# Nanobody variants against a bacterial NIPSNAP family protein

Target sequence: MVSAQVVEIRSYNLKPGTRDRFHQLFQTEALPLLRRWKVEVVGYGPSLHDRDSYYLMRAFPSLQERERIEDAFYASDEWRQGPREAILACIESYTTVVVRSDEATLRASSPSDLATLTELNQDYLRSVALTARCSTAPRS

Starting nanobody (VHH): QLQLVESGGGLVQAGGSMRLSCAASGTAYYDYVGWHRQAPGKQRELVAKIFINGTTYDDSVKGRFTISRDNTKNTVYLQMNSLKVEDTAVYYCAAARDPNSPFKYWGQGTQVTVSS

The site on this NIPSNAP family protein had a helical part, bearing acidic Glu67, Glu70 and Asp71 along with Tyr74, Arg80 and Arg84, and a strand running from Glu92 to Thr96, preceded by hydrophobic Leu88 and Ile91. In the starting model, the binder's CDR1 faced the helices, CDR2 met the strand, and CDR3 reached both.

All structures, and all judgments of how a change affected binding, came from computation rather than experiment. Each mutant was built on the current lead and compared with it. Numbering is sequential along each chain and follows no antibody scheme.

## CDR2 and the target strand

The first mutant combined Y30N and F51S, and predicted binding was weaker. Binder Tyr30 had rested against target Asp71, and Phe51 against target Ser93 and Tyr94. With small polar residues replacing both rings, no reliable pose emerged. Lost aromatic packing was a plausible cause, though neither substitution could be singled out.

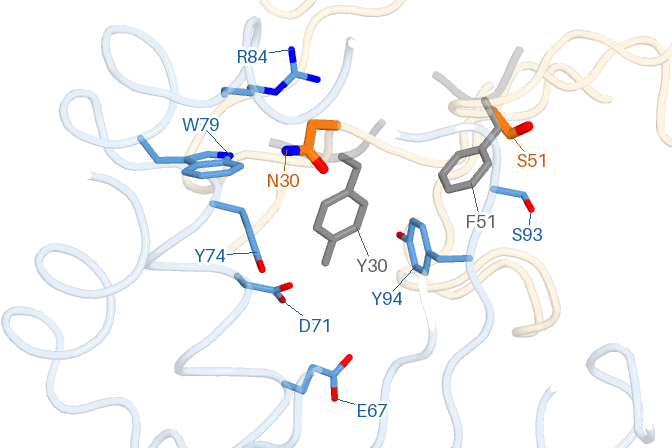
Y30N and F51S, with old side chains in gray, new ones in orange and target residues, including Asp71, Ser93 and Tyr94, in blue. Dashes in these pictures mark polar contacts in a single prediction; only those that persist from model to model count as bonds in the text.

I52E was predicted to weaken binding. The isoleucine had nestled against target Leu88, Ile91 and Tyr94, whereas the glutamate mutant could not be placed with confidence. A carboxylate probably paid too high a price for shedding water against this nonpolar patch.

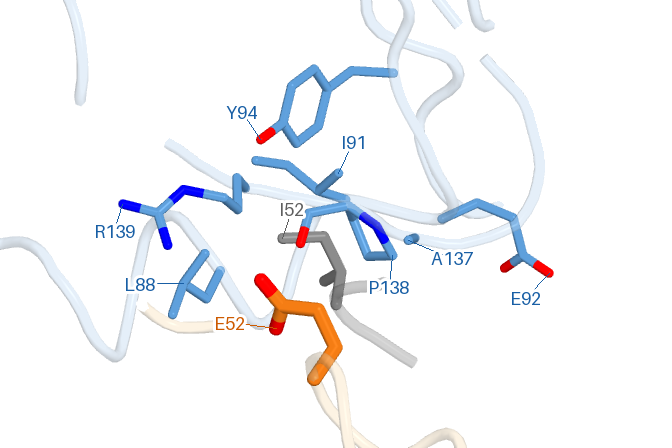
I52E among target residues including Leu88, Ile91, Glu92 and Tyr94.

With G54S, predicted affinity rose sharply, and the mutant became the current lead. The glycine had only grazed target Glu92, while the serine formed a main-chain hydrogen bond with its backbone. The pose also shifted: binder Tyr29 left target Arg80 for Glu70, Asp71 and Tyr74, binder Ala28 left Asp71, and binder Lys104 lost its salt bridge to Glu67. Being less flexible than glycine, serine may have steadied the loop against the strand.

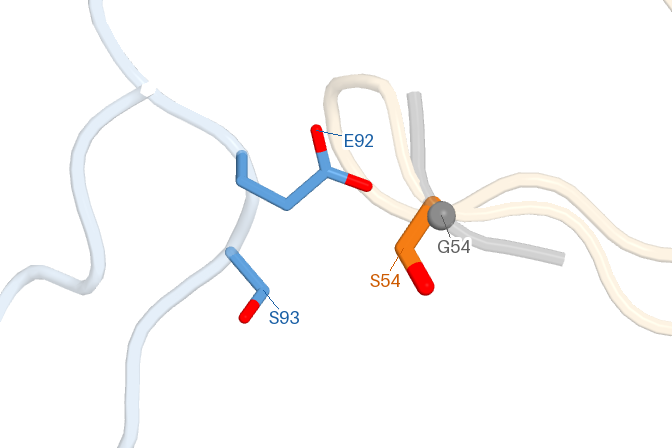
G54S beside target Glu92 and Ser93.

## CDR3 and CDR1 on the helices

R97Q was predicted to be severely damaging. Binder Arg97 had formed salt bridges with target Glu70 and Asp71, and had both leaned on Glu67 and hydrogen-bonded to its backbone. Neutral glutamine gave no dependable pose, suggesting that attraction to this acidic cluster outweighed any repulsion from target Arg66 nearby.

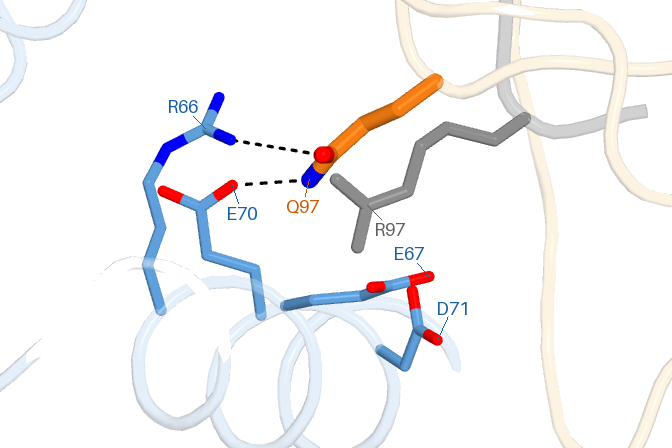
R97Q with target Arg66, Glu67, Glu70 and Asp71.

Pairing Y29H with Y30T made predicted binding much weaker. Binder Tyr29 had lain against target Glu70, Asp71 and Tyr74 and hydrogen-bonded to Tyr94, while its neighbor Tyr30 now merely brushed target Arg84. The mutant's placement was uncertain. The old contacts pointed to Tyr29 as the greater loss, but the pair did not separate the effects.

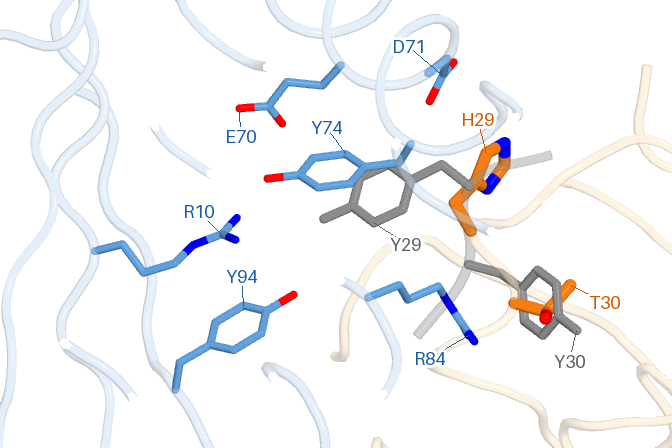
Y29H and Y30T near target residues including Glu70, Asp71, Tyr74, Arg84 and Tyr94.

When T27V and Y29W were combined, predicted affinity fell steeply. The valine, like the threonine, made only glancing contact around target Ala75. The tryptophan gave up the tyrosine's contacts and settled on target Arg84, while binder Lys104 regained its salt bridge to Glu67. The larger ring may not have fitted the tyrosine's niche, although the valine could also have contributed.

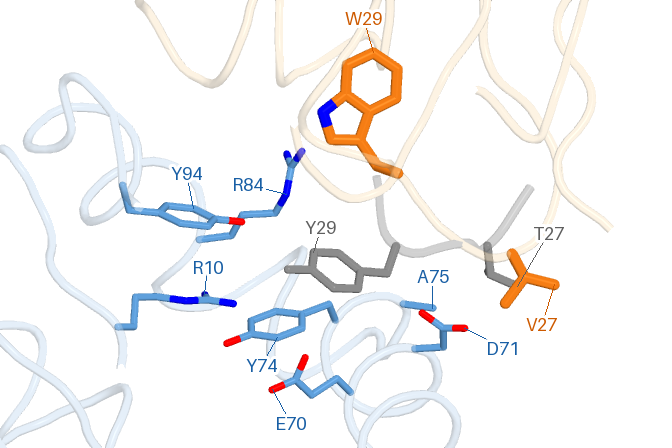
T27V and Y29W near target residues including Asp71, Tyr74, Ala75 and Arg84.

## The patch around target Tyr94

F51W was predicted to weaken binding greatly. Phenylalanine had covered target Ser93 and Tyr94, but tryptophan kept only Tyr94. The pose moved, carrying binder Tyr29 from target Glu70, Asp71 and Tyr74 to Arg84 and restoring the salt bridge from binder Lys104. Extra bulk at the strand apparently disturbed the fit on the helices too.

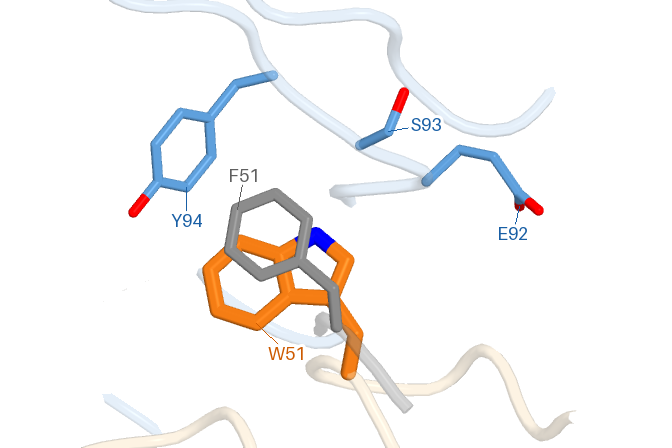
F51W against target Glu92, Ser93 and Tyr94.

I52V was predicted to be advantageous and joined G54S in the current lead. Valine preserved the packing against target Ile91 and Tyr94 and dropped isoleucine's contact with Glu92. The shorter branched side chain may have matched the hydrophobic patch without crowding its polar edge.

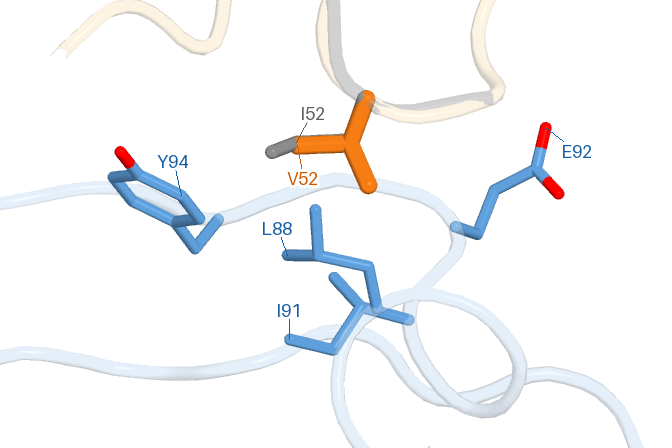
I52V with target Leu88, Ile91, Glu92 and Tyr94.

## Polar contacts and the interface rim

Predicted binding was far weaker with G26D. The binder's backbone at this position hydrogen-bonded to target Arg80 both before and after. Elsewhere, binder Tyr29 lost target Tyr74, although binder Val52, Asn53 and Lys104 gained contacts. These changes did not clearly explain so large a drop; the loop may have needed a conformation that glycine adopts more easily.

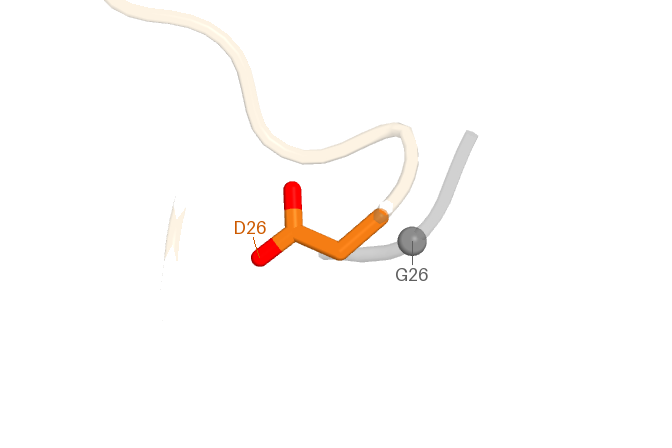
G26D, with no target residue near enough to be drawn.

D31N together with the reversion S54G lowered predicted affinity. Binder Asn31 kept the aspartate's hydrogen bond to target Tyr94 but no longer packed against it, and binder Phe51 lost target Ser93. Gly54 retained the backbone bond to target Glu92, so that bond did not strictly require serine. Either substitution could have been responsible for the decline.

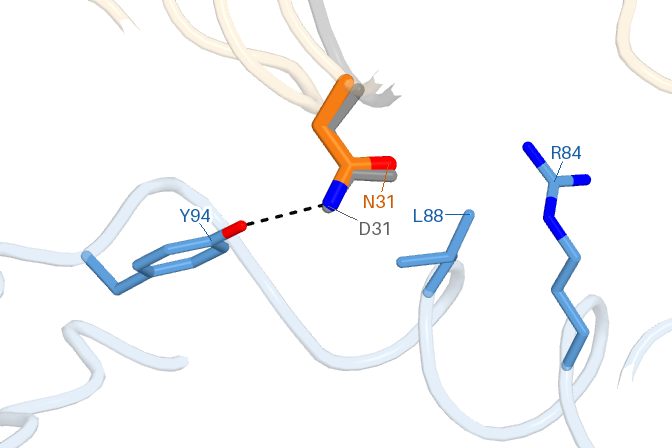
D31N beside target Arg84, Leu88 and Tyr94.

Y32L plus N100Q was predicted to strengthen binding, and both were carried into the current lead. Neither tyrosine nor leucine at binder position 32 touched the target consistently. Asn100 had no lasting contact by this stage, whereas Gln100 hydrogen-bonded to the backbone of target Thr96, as asparagine had in the starting pose. Glutamine's longer reach may have helped, but an indirect effect of Leu32 remained possible.

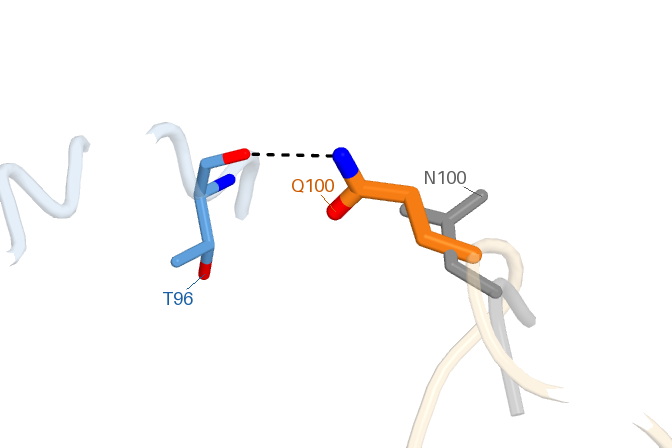
N100Q next to target Thr96.

T27V, this time alone, was predicted to be highly damaging. The threonine had only skimmed target Ala75 and Arg80, yet the mutant had no convincing pose, a result those contacts did not explain. Since the two side chains are similar in shape, the hydroxyl may have supported the loop's conformation or hydration.

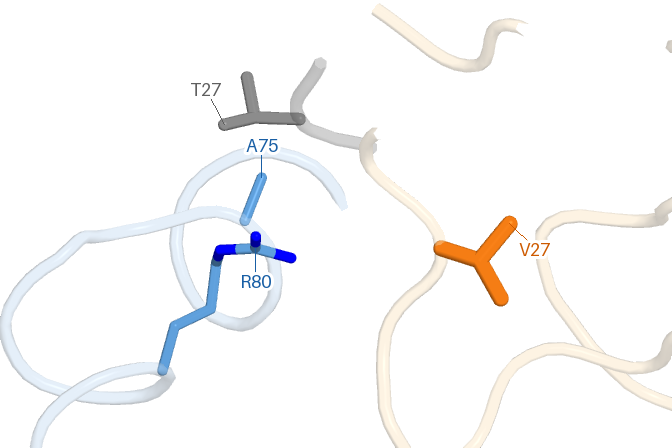
T27V, overlaid on the earlier design's pose, with target Ala75 and Arg80.

## Side chains across the strand and helices

F51Y caused a large fall in predicted affinity. Like tryptophan, tyrosine held on to target Tyr94 but lost Ser93, and binder Asn53 also lost its backbone hydrogen bond to target Glu92. Even an added hydroxyl seemed enough to disturb the seating of CDR2.

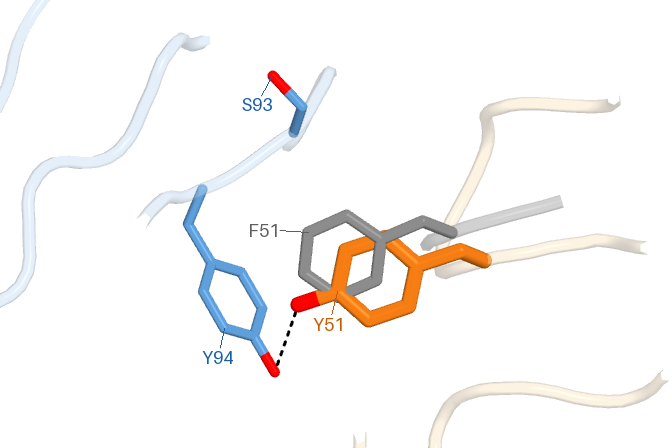
F51Y against target Ser93 and Tyr94.

With Y30E, the modelled interface deteriorated markedly. The tyrosine had made only light contact with target Arg84, glutamate found no stable partner, and binder Gln100 lost its bond to target Thr96. Local contacts explained little, though added negative charge may have been unwelcome near the acidic helix.

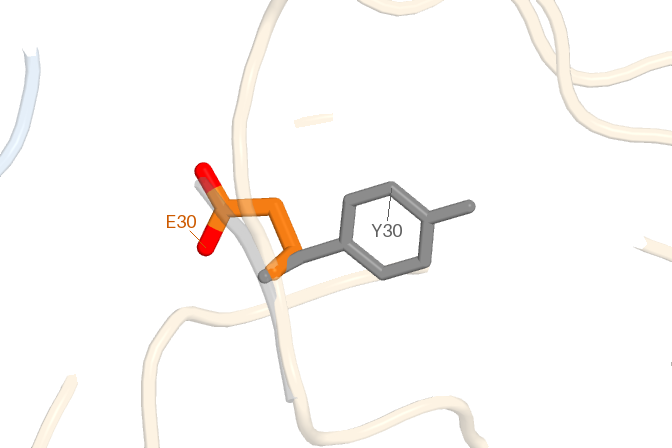
Y30E, with no target residue within drawing range.

The mutant carrying V52T and R97A had much weaker predicted binding, and no trustworthy pose. Threonine introduced a hydroxyl where valine had met target Ile91 and Tyr94, and alanine could not replace arginine's salt bridges to target Glu70 and Asp71. The result agreed with R97Q, but the share of each substitution was unresolved.

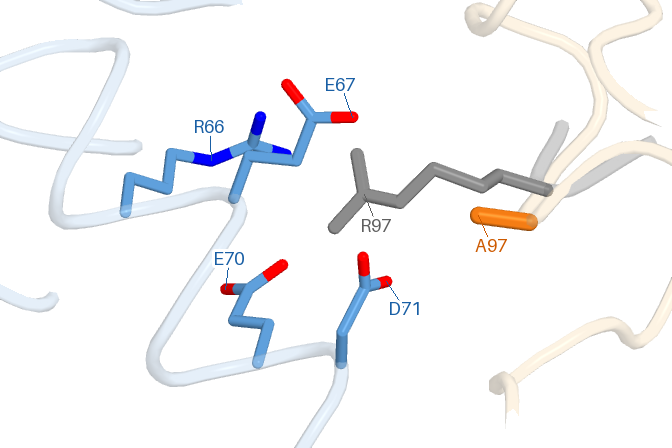
R97A with target Arg66, Glu67, Glu70 and Asp71.

Y29D was predicted to weaken binding substantially. Aspartate stayed in contact with target Tyr74 but exchanged Glu70, Asp71 and Tyr94 for salt bridges to Arg80 and Arg84. In the shifted pose, binder Thr72 met target Glu85 and binder Gln100 let go of target Thr96. The new charge pairs apparently did not make up for the tyrosine's packing and hydrogen bond.

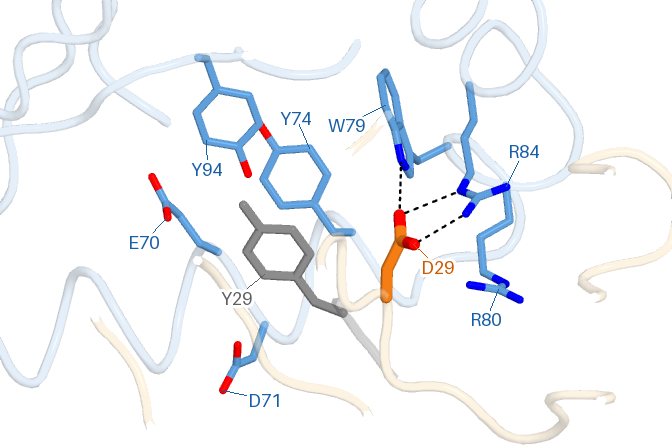
Y29D among target residues including Glu70, Asp71, Tyr74, Arg80, Arg84 and Tyr94.

For V52K, predicted affinity dropped heavily. Valine had fitted against target Ile91 and Tyr94, while the lysine mutant could not be positioned reliably. As with glutamate, a long, charged side chain probably did not suit this hydrophobic patch.

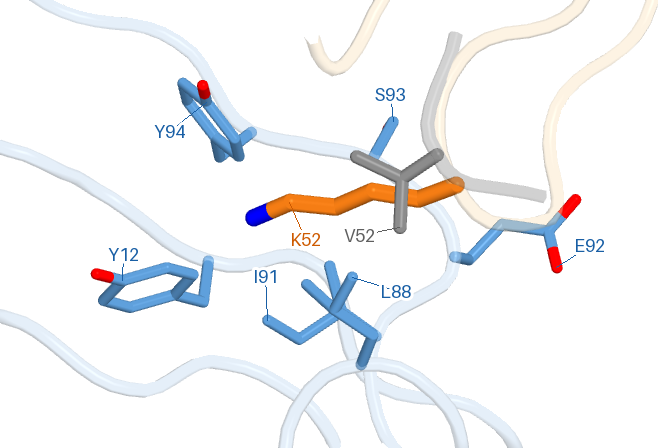
V52K, overlaid on the earlier design's pose, with target residues including Leu88, Ile91 and Tyr94.

## The interface as a whole

The best design carried Y32L, I52V, G54S and N100Q, and its predicted binding was far stronger than that of the starting nanobody.

Its sequence: QLQLVESGGGLVQAGGSMRLSCAASGTAYYDLVGWHRQAPGKQRELVAKIFVNSTTYDDSVKGRFTISRDNTKNTVYLQMNSLKVEDTAVYYCAAARDPQSPFKYWGQGTQVTVSS

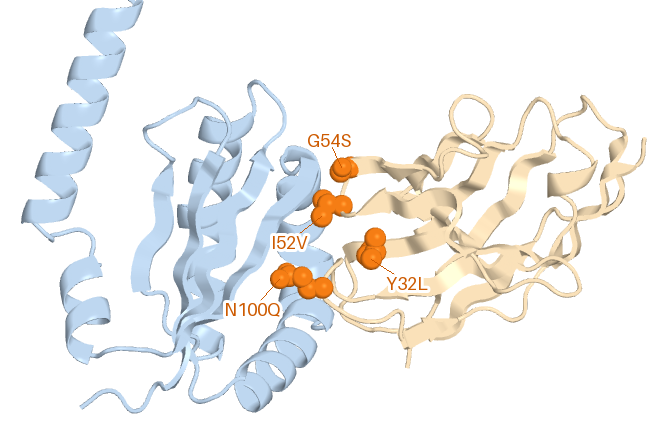
The final complex, with the target in pale blue, the binder in pale orange and side chains that differ from the start as orange spheres.

The predictions favored a binder that gathered Tyr29, Asp31, Phe51 and Val52 around target Tyr94. Binder position 29 suited a tyrosine, which linked that residue to the helical face; position 51 suited a plain phenyl ring, and position 52 a compact hydrophobic side chain. On the helices, the models favored positively charged Arg97 opposite target Glu70 and Asp71.

Hydrogen bonds framed this core: binder Asn53 and Ser54 paired with the backbone of target Glu92, binder Gln100 reached the backbone of target Thr96, and framework Asn71 met target Glu85. Asn53 and Asn71 were never varied, and Gln100 was assessed only alongside Leu32.

The predictions disfavored either charge at binder position 52, larger rings at 51, loss of the positive charge at 97, acidic residues at 26, 29 or 30, and valine at 27. They also argued for keeping Gly26, Thr27 and Tyr30, where substitutions were costly in the models despite little side-chain contact with the target.